# Replacing side chains in a minibinder against YajD

The target was the putative HNH nuclease YajD from Bacillota.

Target sequence: MKIVKAFYKTTRWLKKRERILRRDEYLCQECKRFGKSTTAQTVHHIHPLEDHPEYGYENWNLISLCNPCHGSMHDRTTDELTEIGKRWKERASPPLVENSN

Starting minibinder: NDEEELERIVRRLMREMMNAMQDVFDRQEEEGKFDREAARRIMREYAERFEKVFKRHRPKNPEELERRLRRRMRNMEDFFEEVLEALEEELNQ

The two are predicted to dock like this:
């Protein structure tokens, strides 16, 4: 927790966050999957930063989300990925297996 | 199989490194003093362990797997370097 808190203060992260928001047209990517246009409010690590700090700046591991969708990625009590979070994780893979289909 | 074992070992090393670094940050919060030497020692230790794993478990054919895992370890090191730099800037006023 504490290390990841420091990560979000880095200049490199703040610049990356803005680039991802622009890539996603400032739209929530989960809402977009269902034909909805909802303004994004955060940039989410698909593979959690605590488990995979090595993916922290990887474009394929980052998506823009609205706050409700961001809150739906993890169970707030257990901090485990929900089914929605797991589906994103299954679609997001390191370079050899990403979206080449 | 050898590829799956190597990936499991590397993932374990990365998880252990994260836990060790978290302990350094936790002690800084509890004691009010950041131990830079402990953080650097942990980074050196795990870099050495990672190289030993590759030397011992080098897969015969999948050089792509080794290159990917080496990149992931470098990204992990870069992550900690950025976090340490940000913390040091705050502490140095």
């Amino acid at each position: 927790m504490k290390i990841v808190k420091a990560f979000y203060k880095t200049t490199r992260w703040l610049k990356k966050r803005e680039r991802i928001l622009r890539r996603d047209e400032y739209l929530c990517q989960e809402c977009k999957r269902f034909g909805k246009s909802t303004t994004a409010q955060t940039v989410h690590h698909i593979h959690p930063l605590e488990d995979h700090p090595e993916y922290g700046y990887e474009n394929w591991n980052l998506i823009s989300l609205c706050n409700p969708c961001h809150g739906s990625m993890h169970d707030r009590t257990t901090d485990e990925l929900t089914e929605i979070g797991k589906r994103w994780k299954e679609r997001a893979s390191p370079p050899l297996v990403e979206n080449s289909n | 199989n050898d590829e799956e074992e190597l990936e499991r070992i590397v993932r374990r090393l990365m998880r252990e490194m994260m836990n060790a670094m978290q302990d350094v940050f936790d002690r800084q919060e509890e004691e009010g003093k950041f131990d830079r030497e402990a953080a650097r020692r942990i980074m050196r230790e795990y870099a050495e362990r990672f190289e030993k794993v590759f030397k011992r478990h080098r897969p015969k054919n999948p050089e792509e797997l080794e290159r990917r895992l080496r990149r992931r370890m470098r990204n992990m090191e870069d992550f900690f370097e950025e976090v340490l730099e940000a913390l040091e800037e705050e502490l140095n006023q």

All structures and binding outcomes here were predicted by computer, and none was measured.

## Round 1: Met18Phe

Met18, on the binder's first helix, rested against target Ile3. Replacing it with phenylalanine decreased predicted affinity sharply, and the variant had no reliable placement on the target. A rigid ring may not have fitted where flexible methionine did. The starting design remained the current lead.

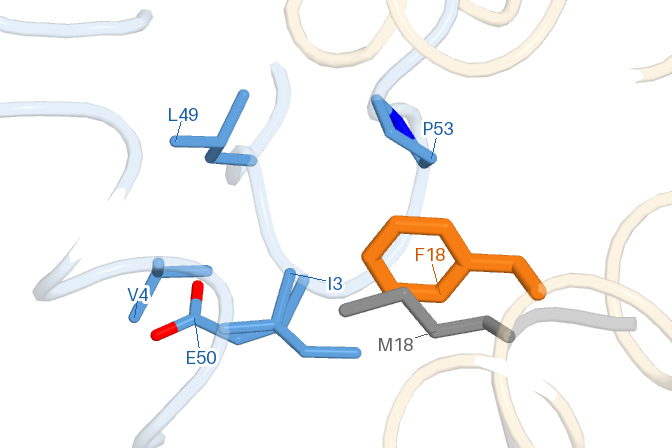
Met18Phe overlaid on the earlier pose near target Ile3, Leu49 and Pro53, with the old side chain gray, the new one orange and target residues blue. These views use one predicted model apiece and draw its polar contacts as dashes; some don't hold up in repeat predictions, and the text doesn't count them.

## Round 2: Lys52Glu + Met76Leu + Glu82Asp

Binder Lys52, on helix 2, had no lasting target contact. On helix 3, Met76 lay against target Pro53 and Glu54, and Glu82 against target Thr10 and Arg12. The combination was computed to be favorable and became the current lead.

Glu52 stayed out of the interface, and Leu76 kept only target Pro53. Asp82 retained both neighbors while adding a salt bridge to target Arg12 and a hydrogen bond to target Tyr57. The shorter acid probably positioned its carboxylate better, although its contribution was not isolated.

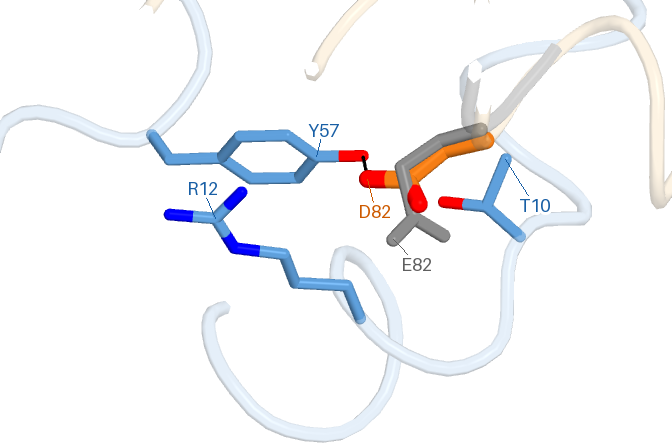
Glu82Asp beside target Thr10, Arg12 and Tyr57.

## Round 3: Met14Phe + Met18Arg + Gln22Ala

Along binder helix 1, Met14 touched target Glu54, Met18 touched target Met1 and Ile3, and Gln22 both contacted that isoleucine and hydrogen-bonded to its backbone. Predicted affinity decreased greatly, leaving no trustworthy complex. Added bulk, a charge beside a hydrophobic residue and a lost hydrogen bond were all plausible causes.

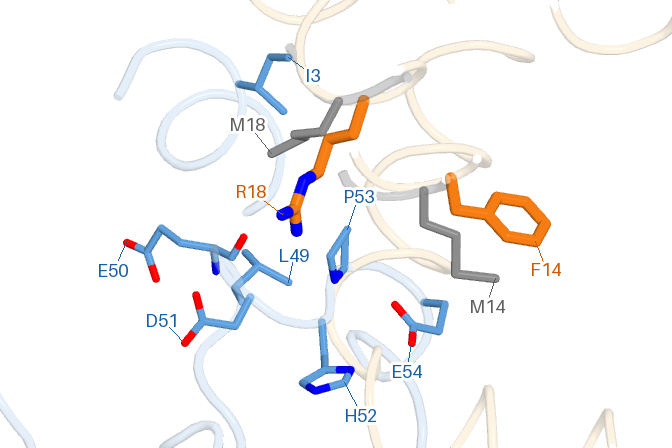
Met14Phe and Met18Arg superimposed on the earlier pose, with target Ile3 and Leu49 through Glu54.

## Round 4: Met14Ile + Arg72Glu

Binder Met14 and Arg72 both contacted target Glu54. The arginine, on helix 3, formed a salt bridge with it and also leaned on target Tyr55. This pair was computed to be strongly unfavorable, and its binding geometry was uncertain. The charge reversal was the likelier cause, since it would put two acids where opposite charges had paired.

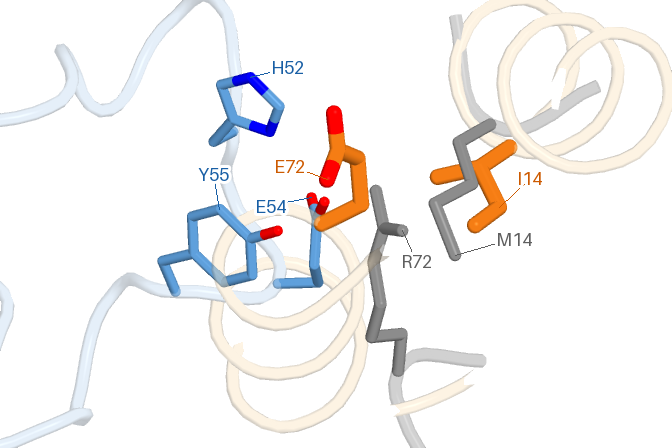
Arg72Glu and Met14Ile mapped onto the earlier pose near target His52, Glu54 and Tyr55.

## Round 5: Gln22Asn + Arg68Glu + Leu76Ala

Binder Gln22 hydrogen-bonded to the backbone of target Ile3. On helix 3, Arg68 grazed target Leu96 and Leu76 sat against target Pro53. Predicted affinity was essentially unchanged, so the current lead stayed.

Asn22 touched target Met1 and Ile3 without the hydrogen bond, Glu68 met target Leu96, and Ala76 met target Glu54. Elsewhere, binder Arg15 gained a salt bridge to target Asp51, binder Met18 and Phe80 reached target Pro53, and binder Asp82 lost its packing against target Arg12. Gains and losses may have canceled.

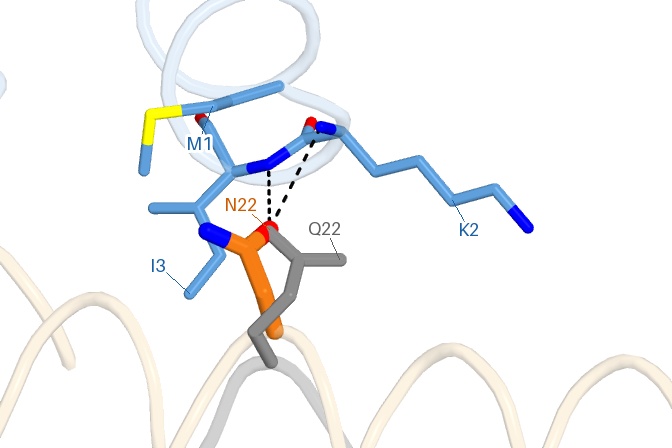
Gln22Asn beside target Met1, Lys2 and Ile3.

## Round 6: Phe79His

Phe79, on binder helix 3, nestled among target Ile3, Phe7, Leu49 and Pro53. Histidine alone caused a large decrease in predicted affinity, with no dependable bound arrangement. All four neighbors were nonpolar, so a smaller, polar ring probably covered them less well and found no partners for its nitrogens.

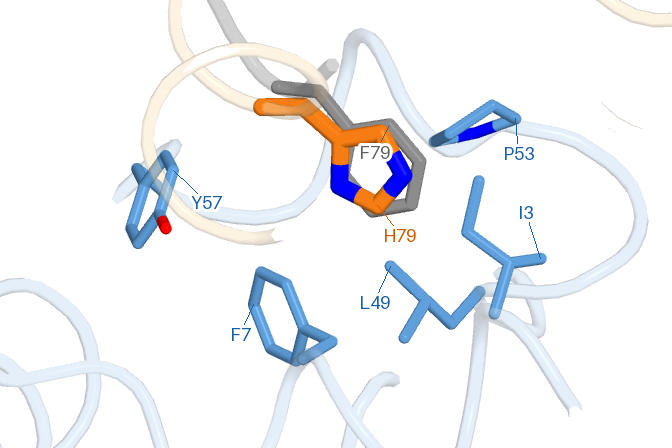
Phe79His among target Ile3, Phe7, Leu49, Pro53 and Tyr57.

## Round 7: Asn75Tyr + Leu76Asp + Val83Phe

On binder helix 3, Asn75 touched target Glu54 and hydrogen-bonded to target Glu58. Leu76 contacted target Pro53, and Val83 contacted target Ile3 and Phe7. Together the replacements were computed to be highly unfavorable, and the binder could not be placed with confidence. Two large rings may have crowded the interface, while aspartate brought charge to a nonpolar contact.

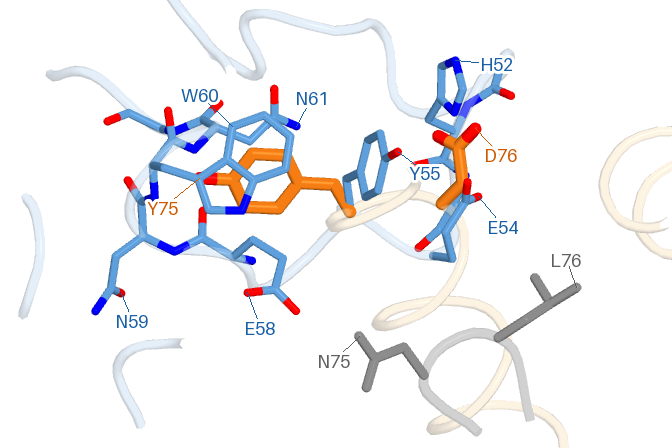
Asn75Tyr and Leu76Asp overlaid on the earlier pose, with target residues including Pro53, Glu54 and Glu58.

## Round 8: Arg15Gln + Met21Leu

On binder helix 1, Arg15 had no persistent target partner and Met21 only brushed target Ile3. Predicted affinity decreased steeply, and no credible complex emerged. These sparse contacts did not explain so large a loss.

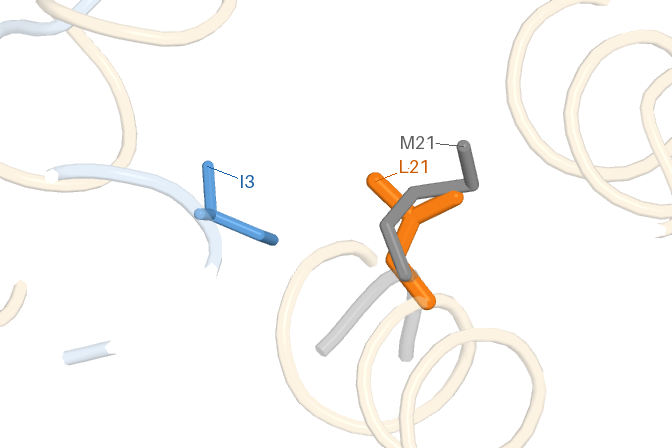
Met21Leu set onto the earlier pose beside target Ile3.

## Round 9: Asn75Asp + Phe79Leu

Binder Asn75 hydrogen-bonded to target Glu58, while Phe79 covered the target's hydrophobic patch of Ile3, Phe7, Leu49 and Pro53. The result was a large decrease in predicted affinity and an unsettled binding mode. Aspartate would exchange a hydrogen-bond donor for a negative charge near two target glutamates, and leucine would offer less surface than phenylalanine. Either could have been responsible.

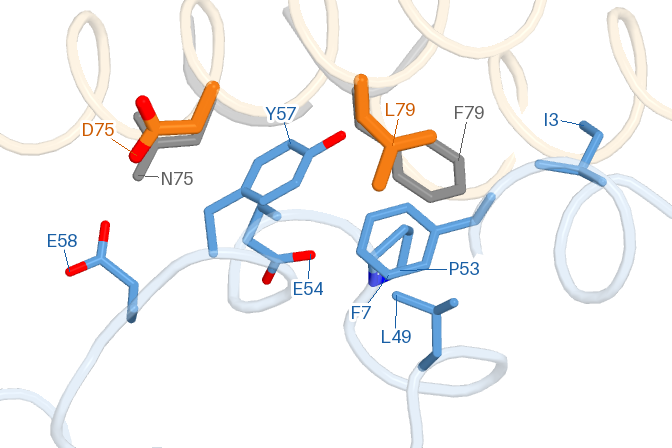
Phe79Leu and Asn75Asp with target residues including Ile3, Phe7, Glu54 and Glu58.

## Round 10: Arg15Glu + Phe25Trp + Phe80Arg

Binder Arg15 lacked a regular target contact, whereas Phe25 on helix 1 and Phe80 on helix 3 both pressed on target Ile3. This set was computed to be very unfavorable and yielded no reliable contacts. A larger ring and a new charge may have disrupted the nonpolar surroundings of that isoleucine, though an effect of Arg15Glu could not be excluded.

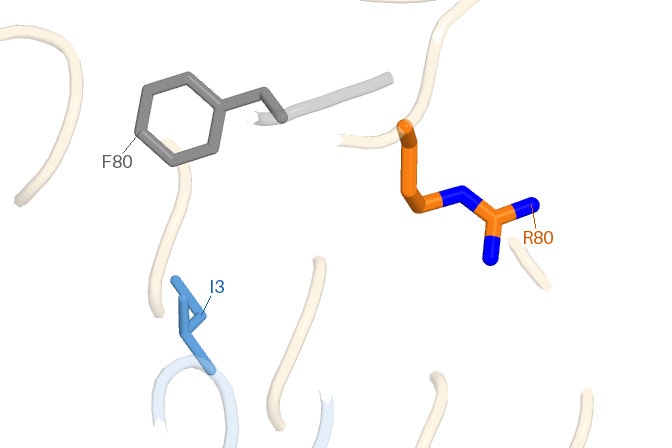
Phe80Arg superimposed on the earlier pose next to target Ile3.

## Round 11: Arg72Tyr + Phe79Tyr

Binder Arg72 paired with target Glu54 and touched target Tyr55, and Phe79 occupied the target's hydrophobic patch. With tyrosine at both positions, predicted affinity decreased.

Both tyrosines kept their predecessors' packing partners, but the salt bridge disappeared. New contacts elsewhere, with target Ile3, Pro53 and Val97, did not compensate. The cost probably came from the missing charge pair, a hydroxyl in the hydrophobic patch, or both.

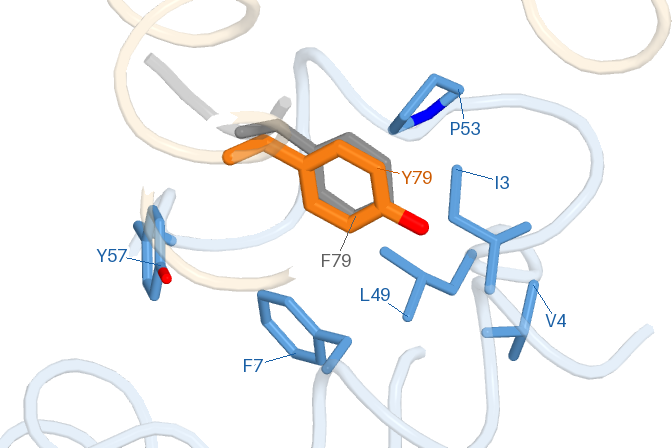
Phe79Tyr with target residues including Ile3, Phe7, Leu49 and Pro53.

## Round 12: Ala86Tyr

Ala86, toward the end of binder helix 3, touched target Thr10. Tyrosine increased predicted affinity, and this variant replaced the round 2 design as the current lead.

Tyr86 lay against target Ala6 and Lys9. Binder Gln22 gained contact with target Lys2 and a hydrogen bond to the backbone of target Met1, while binder Glu90 lost its salt bridge to target Lys9. The ring likely covered a part of the target helix that alanine could not reach.

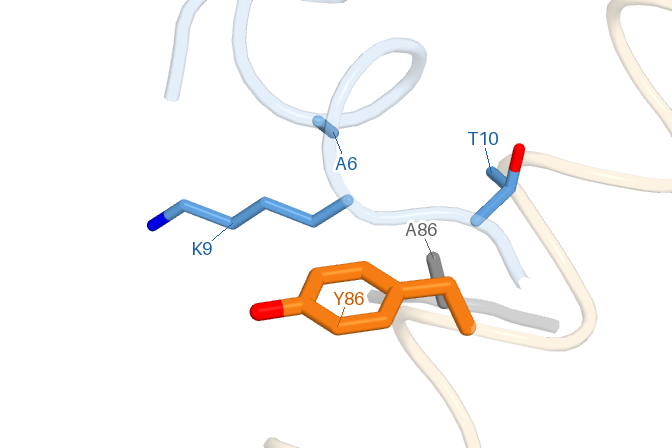
Ala86Tyr beside target Ala6, Lys9 and Thr10.

## Round 13: His57Tyr + Arg72Glu

His57, on binder helix 2, made no consistent target contact. Binder Arg72 had its salt bridge to target Glu54 and a hydrogen bond to target Tyr55. Predicted affinity decreased drastically, without a convincing bound structure. Arg72Glu had now accompanied two large losses, strengthening the case for charge repulsion.

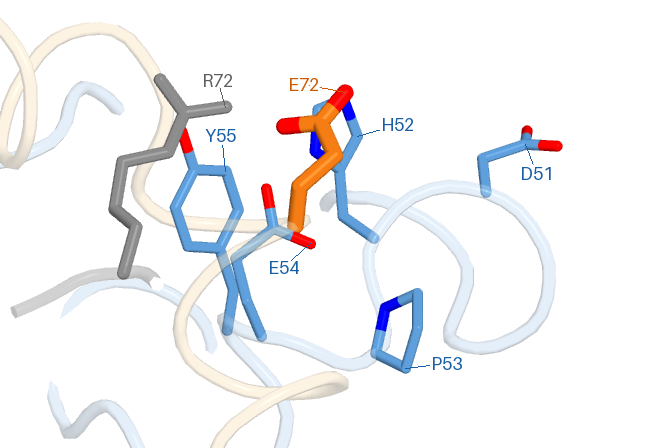
Arg72Glu mapped onto the earlier pose near target Asp51 through Tyr55.

## Round 14: Glu29Lys + Phe80Asn

Glu29, on binder helix 1, touched target Met1 and hydrogen-bonded to its backbone, while binder Phe80 lightly contacted target Ile3. The pair was computed to be strongly unfavorable, and its placement was unreliable. Lysine could not accept a hydrogen bond as glutamate did, and removing phenylalanine may have loosened the binder's own packing.

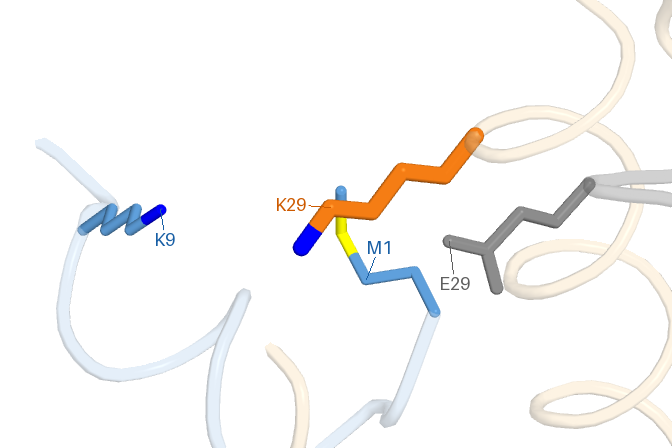
Glu29Lys overlaid on the earlier pose with target Met1 and Lys9.

## Round 15: Glu64Arg + Asp78Glu

On binder helix 3, Glu64 skimmed target Leu96 and Asp78 formed a salt bridge with target Arg12. Predicted affinity increased, and both replacements entered the current lead.

Arg64 had no stable target partner, and Glu78 kept the bridge. Binder Arg11 and Met21 gained contacts with target His52 and Ile3, respectively, while binder Glu29 and Asp82 lost packing against target Met1 and Thr10. The longer acid may have reached the arginine more comfortably, but the contacts did not reveal which replacement helped.

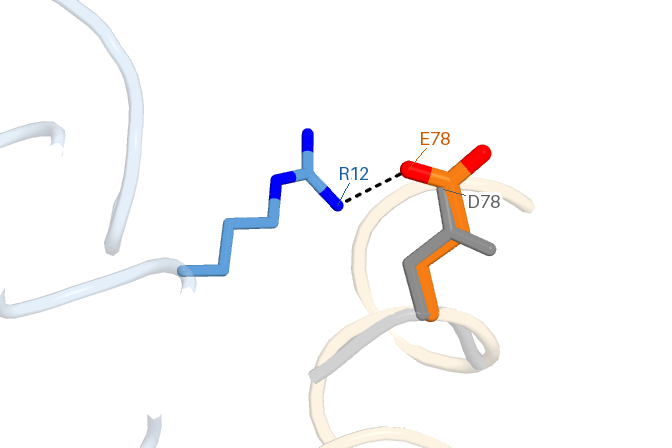
Asp78Glu beside target Arg12.

## Round 16: Asn75Gly

Binder Asn75 lay against target Glu54 and hydrogen-bonded to its backbone and to target Glu58. Glycine was computed to be unfavorable and was not kept.

Gly75 made only glancing contact with target Pro53 and Glu54, and the surrounding contact changes of round 15 reversed. Losing both hydrogen bonds probably mattered, as may glycine's tendency to destabilize helices.

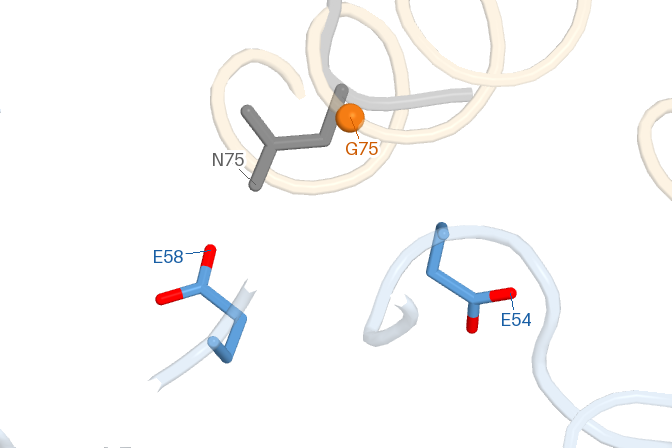
Asn75Gly beside target Glu54 and Glu58.

## Round 17: Glu78Lys

Binder Glu78 formed a salt bridge with target Arg12. Reversing its charge left predicted affinity about level, and the current lead kept glutamate.

Lys78 rested against target Arg12 and Tyr57. Packing by its long side chain may have offset the lost bridge, especially with binder Asp82 still available to pair with the arginine.

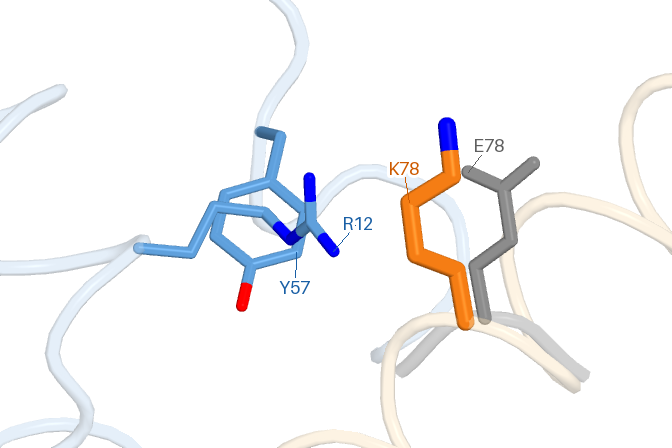
Glu78Lys beside target Arg12 and Tyr57.

## Round 18: Met14Ile

Met14, on binder helix 1, contacted target Glu54. Isoleucine was computed to be roughly neutral and was not carried forward.

Ile14 touched target Pro53 instead, as did binder Met18 in a new contact, apparently an even exchange. Although the background differed, this tolerance suggested that Arg72Glu had driven the loss in round 4.

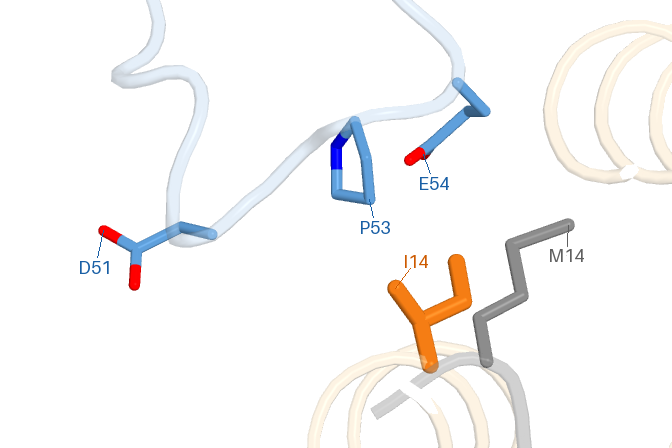
Met14Ile near target Asp51, Pro53 and Glu54.

## The final design

The round 15 design was the best overall, with a large increase in predicted affinity over the start and a confidently modelled interface. It carried Lys52Glu + Glu64Arg + Met76Leu + Asp78Glu + Glu82Asp + Ala86Tyr.

Final sequence: NDEEELERIVRRLMREMMNAMQDVFDRQEEEGKFDREAARRIMREYAERFEEVFKRHRPKNPERLERRLRRRMRNLEEFFEDVLEYLEEELNQ

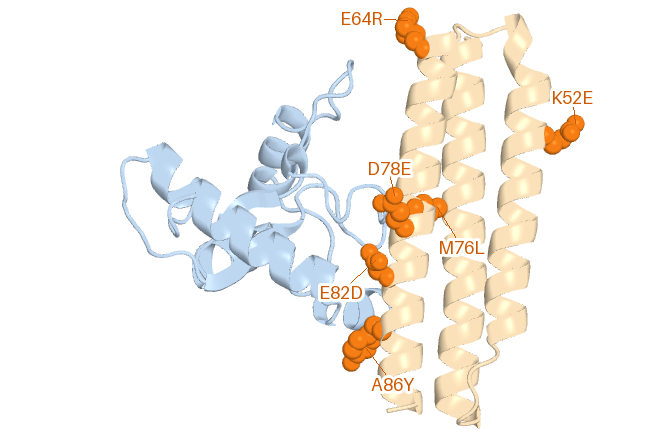
The whole final complex, with the target pale blue, the binder pale orange and side chains that differ from the start as orange spheres.

## What YajD wanted from a binder

The predictions favored a hydrophobic center built from binder helices 1 and 3. Phenylalanine at position 79 covered target Ile3, Phe7, Leu49 and Pro53, while binder Met18, Met21, Phe25, Phe80 and Val83 surrounded the same isoleucine. Tyrosine at position 86 extended the interface over target Ala6 and Lys9, the only gain traced to a single replacement.

Around that center, the favored designs matched the target's polar groups. Binder Arg71, Arg72 and the neutral amide of Asn75 faced target Glu54 and Glu58. Binder Asp82 engaged target Arg12 and Tyr57, and binder Gln22 and Glu29 hydrogen-bonded to the target's N-terminal backbone. There was more freedom at binder positions 14 and 78, which tolerated isoleucine and lysine, respectively.

Single replacements in the binder argued against phenylalanine at 18, glycine at 75 and histidine at 79. With less certainty, because they came in combinations, the predictions also disfavored acids at 72, 75 or 76 and polar or charged side chains at 80.